The binder covered a largely hydrophobic surface on a DUF302 domain-containing protein, formed by helices, strands and loops and dotted with charged side chains. It was an 85-residue minibinder that laid two helices against this surface. All structures and binding outcomes here were predicted from modelled interfaces, and none was measured.

Target sequence: MQIKFDYTVKTDKSFEQAAVDIRKAVEAKGWTVLQVYDMKEMLAVKGFELANLKLFEICNAKQAYQFLKEDSLISLCMPCRISLYEKNGEIFISGMRPVMIGEFFPDLDLGELPLKVDEDLRGIVDKAK

Starting binder: SEYEELREEYIKFLLALMVNALFQFERIKQENDLSEEEVEELFEEYMDKFRQLVDKLRERLQEDSEELDEIIEAFRVELRALADN

The two are predicted to dock like this:
Amino acid sequence: MQIKFDYTVKTDKSFEQAAVDIRKAVEAKGWTVLQVYDMKEMLAVKGFELANLKLFEICNAKQAYQFLKEDSLISLCMPCRISLYEKNGEIFISGMRPVMIGEFFPDLDLGELPLKVDEDLRGIVDKAK
Amino acid sequence: SEYEELREEYIKFLLALMVNALFQFERIKQENDLSEEEVEELFEEYMDKFRQLVDKLRERLQEDSEELDEIIEAFRVELRALADN
């Protein structure tokens, strides 16, 4: 499989409906939405203009613990993120892929954890689109 | 090339982790009402963690490049701005 840091899909939903459905998909998987950032609004306060962009911080506490007990530096890879963004009039949902954690820490015995978490993340994205 | 495509993906991931670290730092600072001294301790902690993360990438790519040094400096500048705000 070719390594890509992201899993990205296009949606025909409106930006607002996609945001609602991302949260629903995360919760349906048994994960938690920790925070949602409206990056367009946050950067507009500082005078920058941006198309619609939201970042969803999402987490599964058990999987997070399993990573962190192997190497606490993995905390910088957390939480998992899903971007919802508008580009050229189209709406995209993009997840930062946890499989990349295994690539950065090849000497750790993570077993199938990066692949399992990656499968869960991709499933969440697919459900929301 | 295959190496350059892989390198590009790893750099993208590293940059995403830089953003994660900046968000973590700001959240800890805001939620804990840190003193100036505590903010400086947190700044140094995050600089050390991010350097270690970049070192993981150097090992993975077998690379010692100016680009990685520039990423560390970009992190320092942004982290300093957060610490001083």

Each trial mutated the best binder so far, called the template, and was compared with it.

Trial 1 was A16G/K49M. A16, in the first helix, rested on target M96, and K49, in the second, on target L73 and L76. With both mutations applied, predicted binding went up, and the pair was kept. The G16 backbone hydrogen-bonded to target R81, while M49 met the same leucines. Glycine may have allowed a closer approach, and methionine probably suited the leucines better than a charged lysine, but their effects were not separated.

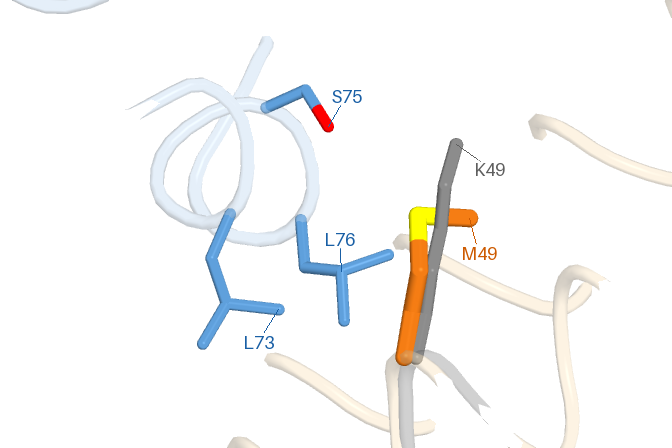
K49M beside target L73, S75 and L76, with the old side chain gray, the new one orange and target residues blue. Each close-up shows one of several predicted models, with close polar atoms joined by dashes; only those that persist from model to model count as bonds in the text.

Trial 2, M49K/Q52M, changed neighbours in the second helix that both touched target L73, with M49 also reaching L76. The change hurt predicted binding. Both new residues kept those partners, so the contacts alone did not explain it, though returning a charge to the leucine patch may have contributed.

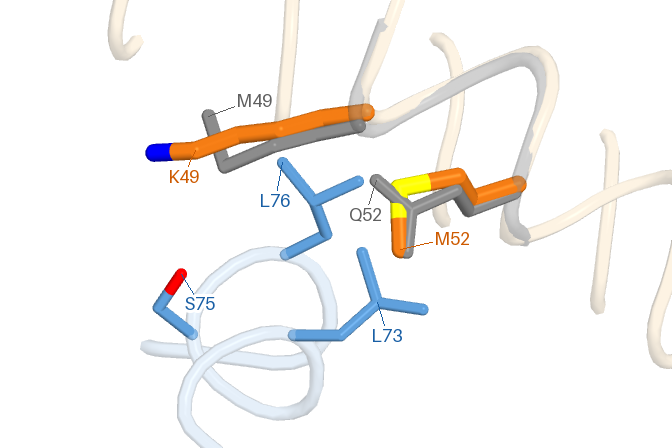
M49K/Q52M near target L73, S75 and L76.

Trial 3 was K12Y/Q24L, in the first helix. K12 lay against target F5, and Q24 hydrogen-bonded to the target backbone at S75 and M78. This variant's computed affinity was far lower than the template's, and it could not be placed reliably on the target. A leucine side chain cannot make those hydrogen bonds, although the bulky tyrosine could also have been responsible.

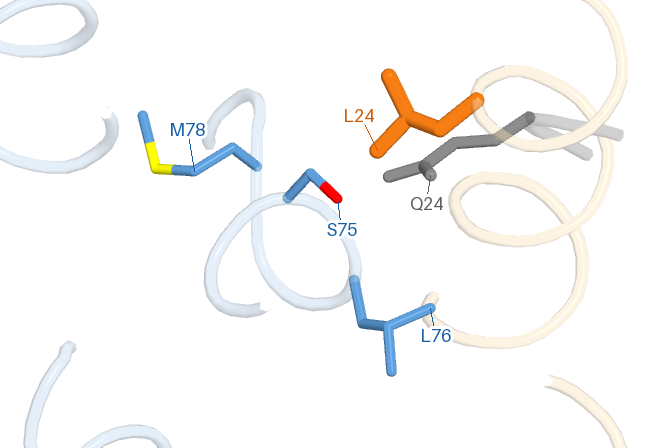
Q24L near target S75, L76 and M78.

Trial 4, V19D, replaced a first-helix valine that leaned on target R81. Predicted binding suffered. D19 found no stable partner, and the binder's G16 lost its bond to R81, although its L6 and F23 picked up contacts with target I3 and R81, respectively. Opposite charges did not guarantee a salt bridge, and the arginine apparently preferred a nonpolar neighbour here.

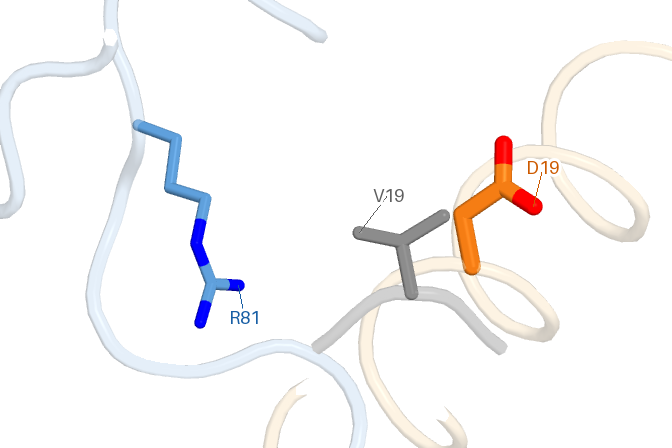
V19D beside target R81.

Trial 5 was L6M, early in the first helix, where leucine had no consistent contact with the target. With the mutation applied, predicted binding stayed about flat, and the template was retained. Methionine did not engage either, so one nonpolar side chain seemed as good as the other.

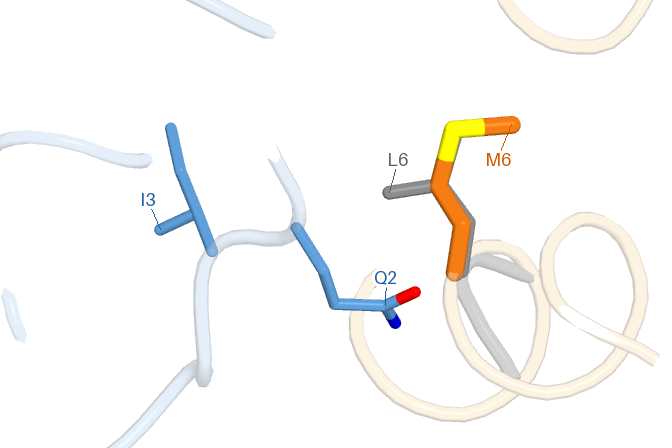
L6M near target Q2 and I3.

Trial 6, L17V, shortened a first-helix side chain that sat against target C77. The change helped predicted binding and was carried forward. V17 touched both L76 and C77 on the target, while binder F13 gained target C77 and binder L53 gained target F104. The smaller residue probably let the surrounding hydrophobic groups settle together.

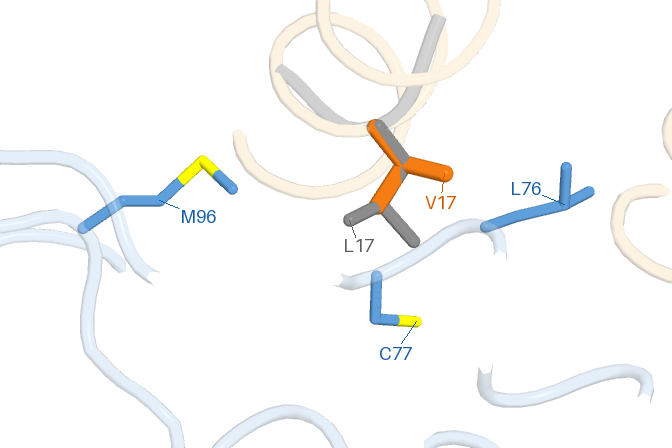
L17V among target L76, C77 and M96.

Trial 7 was F50M, in the second helix, where the ring only grazed target L76. The variant's modelled affinity was lower than the template's. M50 made fuller contact with L76, but a distant salt bridge between binder E9 and target K4 was lost. The cause was unclear, though the ring may have supported the binder's own fold.

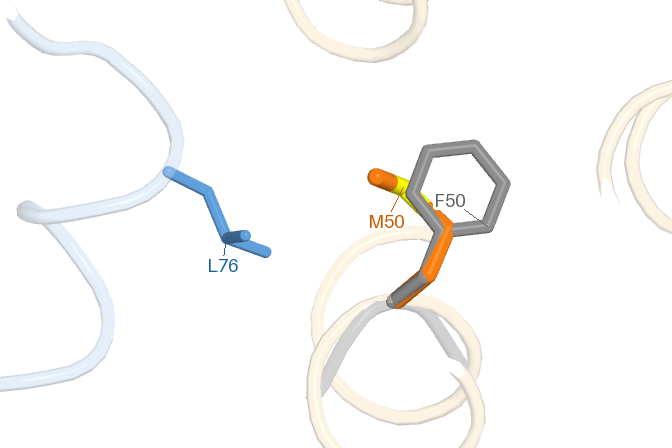
F50M beside target L76.

Trial 8 was K56R/L57V, also in the second helix. K56 lay along target L73 and F105, and L57 against target F104. Predicted binding suffered. R56 kept F105 and added a salt bridge to target D71 and a hydrogen bond to the F104 backbone. V57 still touched F104, but binder L14 and L53 no longer did, and the bridge from binder E9 to target K4 disappeared. Looser packing around F104 may have outweighed the polar gains.

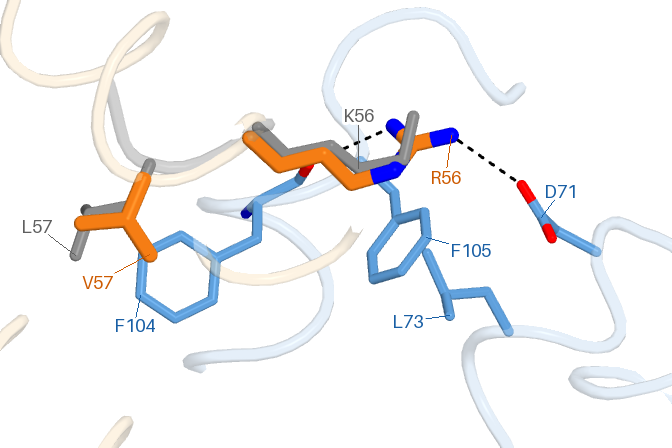
K56R/L57V near target D71, L73, F104 and F105.

Trial 9 was L6Y/Y10L, in the first helix. L6 just brushed target I3, while Y10 covered target M100, E103 and F104 and hydrogen-bonded to E103. With both applied, predicted binding went up, giving a new template. L10 kept the same neighbours, and Y6 took over the hydrogen bond while lying against I3 and E103. The pair apparently extended the interface without giving up a polar anchor.

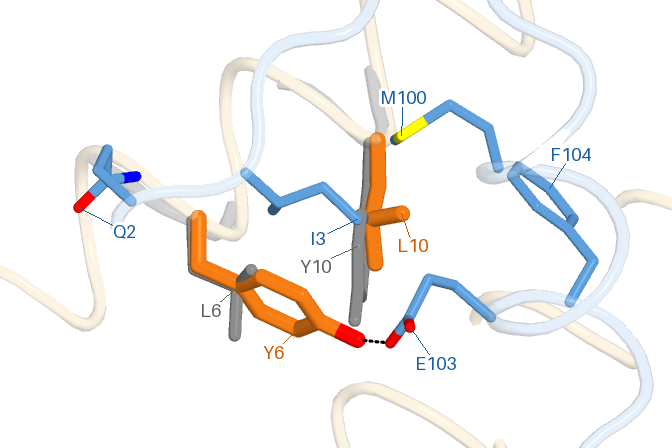
L6Y/Y10L near target I3, M100, E103 and F104.

Trial 10, Y6N/R60H, changed the residues flanking target E103. Besides Y6 and its new contacts, R60 in the second helix held E103 through a salt bridge and a backbone hydrogen bond, and touched target P106. The change hurt predicted binding. N6 and binder E2 bonded to the backbone at the target's N-terminus, H60 only skimmed E103 and P106, and binder V19 lost target R81. Releasing E103 from both sides was the likely cost.

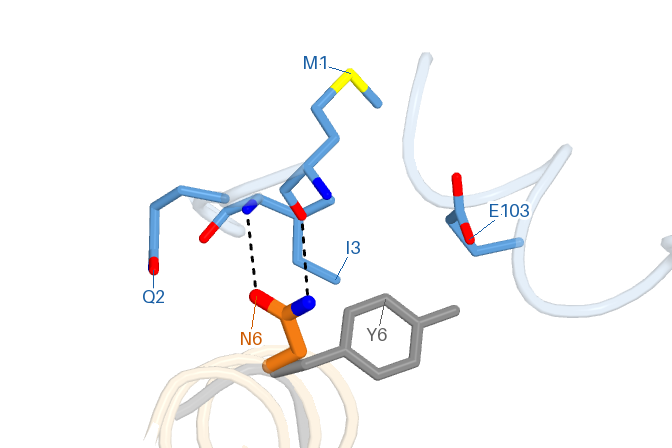
Y6N near target M1, Q2, I3 and E103.

Trial 11 was V17L/M49L. V17 touched target L76 and C77, and M49 touched target L73 and L76. This variant's computed affinity fell below the template's. L49 kept its partners, but L17 reached only C77, and binder L10, F13 and L53 lost target E103, C77 and F105, respectively. That fitted the earlier preference for valine at 17, though M49L may have shared the blame.

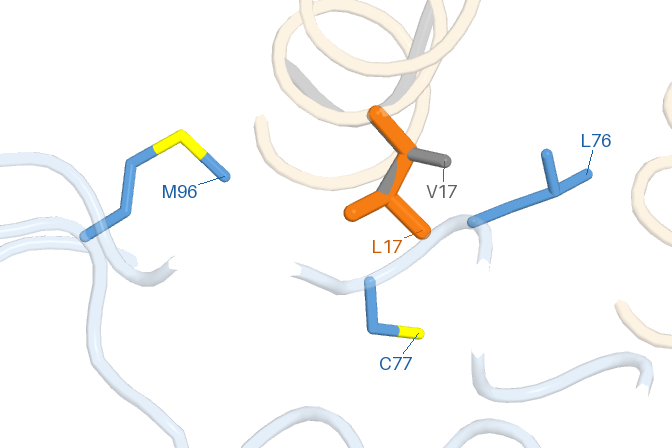
V17L among target L76, C77 and M96.

Trial 12, E9R/R27E, reversed charges toward opposite ends of the first helix. E9 touched target K4 and bonded to the F5 backbone, despite sitting near the like charge of D6. R27 hydrogen-bonded to target Y37 and paired with E57. Predicted binding suffered badly. R9 formed a salt bridge with target E103, while binder Y6 lost its hold on target I3 and its bond to E103, and binder L10 lost target M100. E27 kept the Y37 bond but faced E57. Repulsion there and disruption around position 9 were both plausible causes.

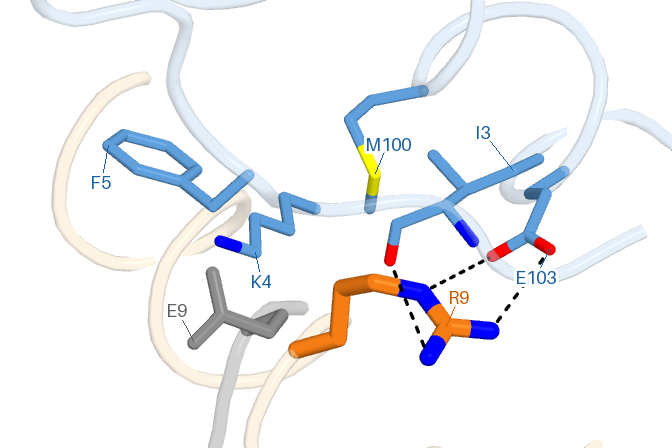
E9R near target I3, K4, F5, M100 and E103.

Trial 13, G16Q/V17F, enlarged the glycine whose backbone bonded to target R81 and the valine against target L76 and C77. With both applied, predicted binding went down sharply. Q16 reached target F5, M96 and R81, and F17 met C77 and F104. However, binder F13 lost C77, V19 lost R81, and N20 shifted its bond from the target's P79 backbone to L76. The added bulk probably pushed the helix out of its seat.

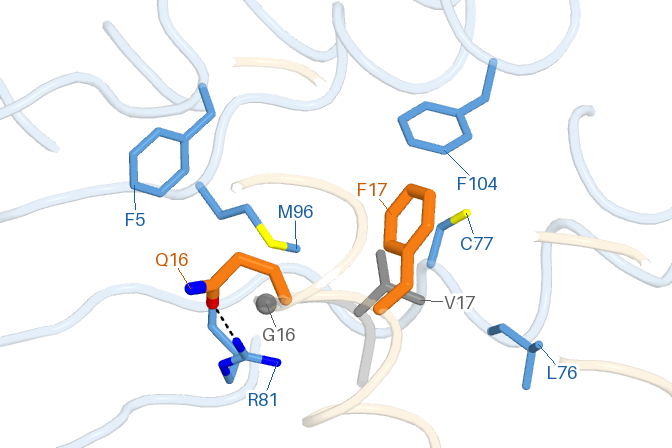
G16Q/V17F among target F5, L76, C77, R81, M96 and F104.

Trial 14 was L10R/F50K. L10 covered target M100, E103 and F104, and F50 lightly touched target L76. The change greatly hurt predicted binding, leaving no dependable model of the complex. Both mutations put a positive charge in hydrophobic surroundings, which could have disturbed the interface or the binder's fold.

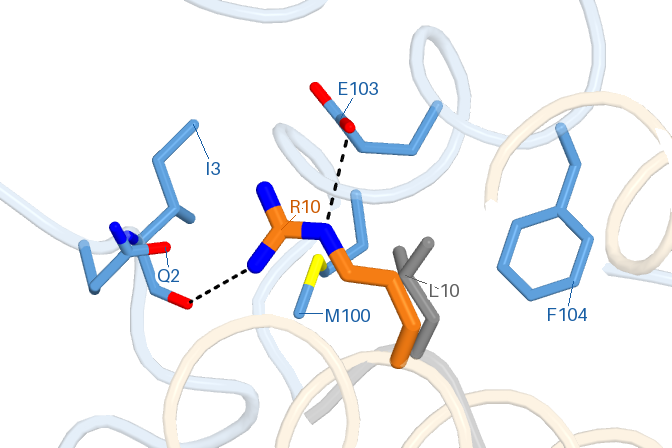
L10R near target M100, E103 and F104.

Trial 15 was Q24H/L57V. Q24 bonded to the target backbone at S75 and M78, and binder L57 rested on target F104. The variant's modelled affinity was lower than the template's. H24 instead bonded to target E57 and touched P79, while V57 stayed on F104. Binder N20 lost its bond to target P79, and binder Y46 lost target L76. The forfeited backbone bonds may have mattered, but L57V had also appeared in an earlier setback.

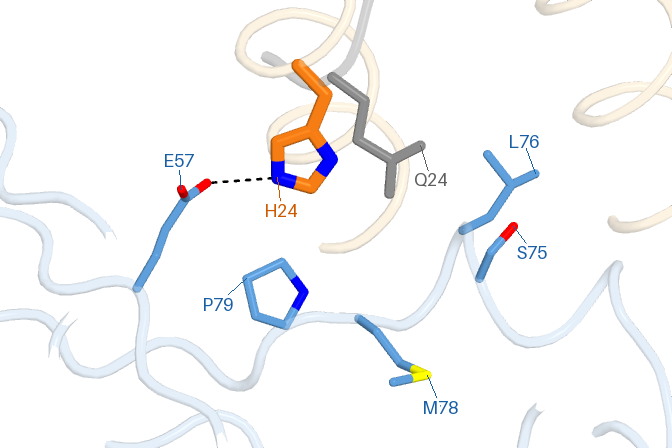
Q24H near target E57, S75, M78 and P79.

Trial 16 was A21F/K56M. A21, in the first helix, made only glancing contact with target L76, and K56 lay along target L73 and F105. Predicted binding suffered severely, and no trustworthy bound arrangement emerged. A ring may not have fitted in the alanine's space, but without contacts to inspect, neither mutation could be singled out.

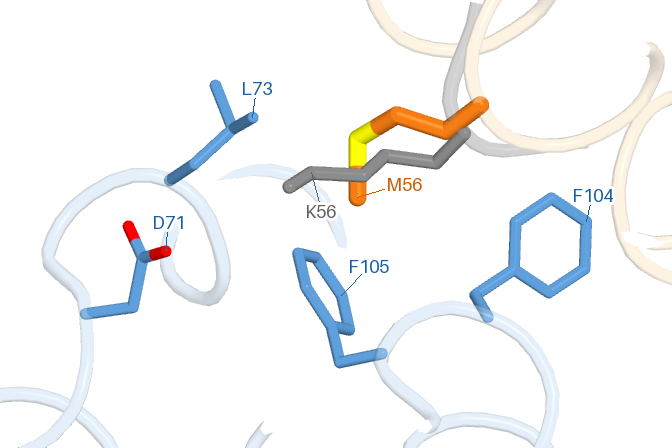
K56M near target D71, L73, F104 and F105.

Trial 17 was F13S/R27Y. F13 nestled among target C77, M96, M100 and F104, and R27 held target Y37 and E57. With both applied, predicted binding dropped steeply. S13 retained only M100, Y27 had no lasting partner, and binder G16 and V19 both lost target R81. Removing a hydrophobic anchor and a salt bridge together probably loosened much of the helix.

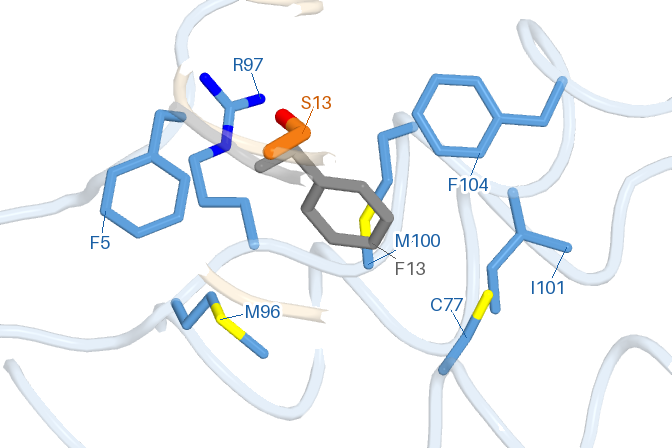
F13S among target C77, M96, M100 and F104.

The best design came from trial 9 and carried L6Y/Y10L/A16G/L17V/K49M. Its predicted binding was far better than the starting binder's, and its interface was modelled with confidence.

Final binder: SEYEEYREELIKFLLGVMVNALFQFERIKQENDLSEEEVEELFEEYMDMFRQLVDKLRERLQEDSEELDEIIEAFRVELRALADN

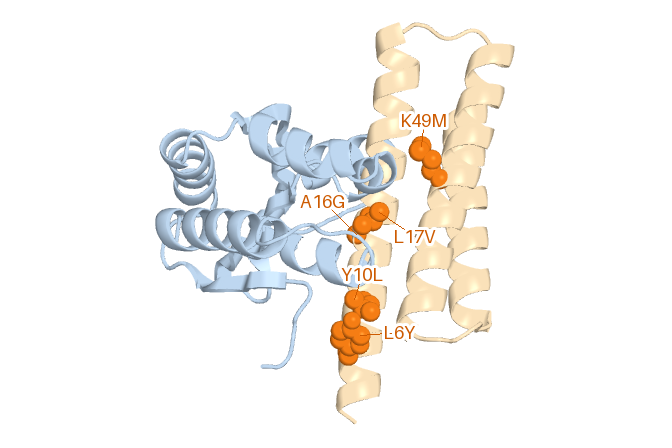
The final complex, with the target pale blue, the binder pale orange and side chains that differ from the start as orange spheres.

For this target, the predictions favored a closely fitted hydrophobic centre. Binder F13 filled the space among target C77, M96, M100 and F104, with leucines at 10, 14, 53 and 57 surrounding F104 and M49 covering target L73 and L76. Small residues suited the middle of the first helix, with glycine at 16, valine at 17 and alanine at 21, while valine at 19 supported target R81.

Around that centre, the models favored polar groups with specific partners: binder Y6 and R60 for target E103, N20 for target R81 and the P79 backbone, Q24 for the target's S75 and M78 backbone, and R27 for target Y37 and E57. They argued against bulk at binder positions 16, 17 and 21, charge at 10, 19, 49 and 50, shrinking 13 or 57, and an acid facing target E57. Most of these preferences came from paired mutations and remain tentative, but new contacts generally did not pay when existing packing was lost.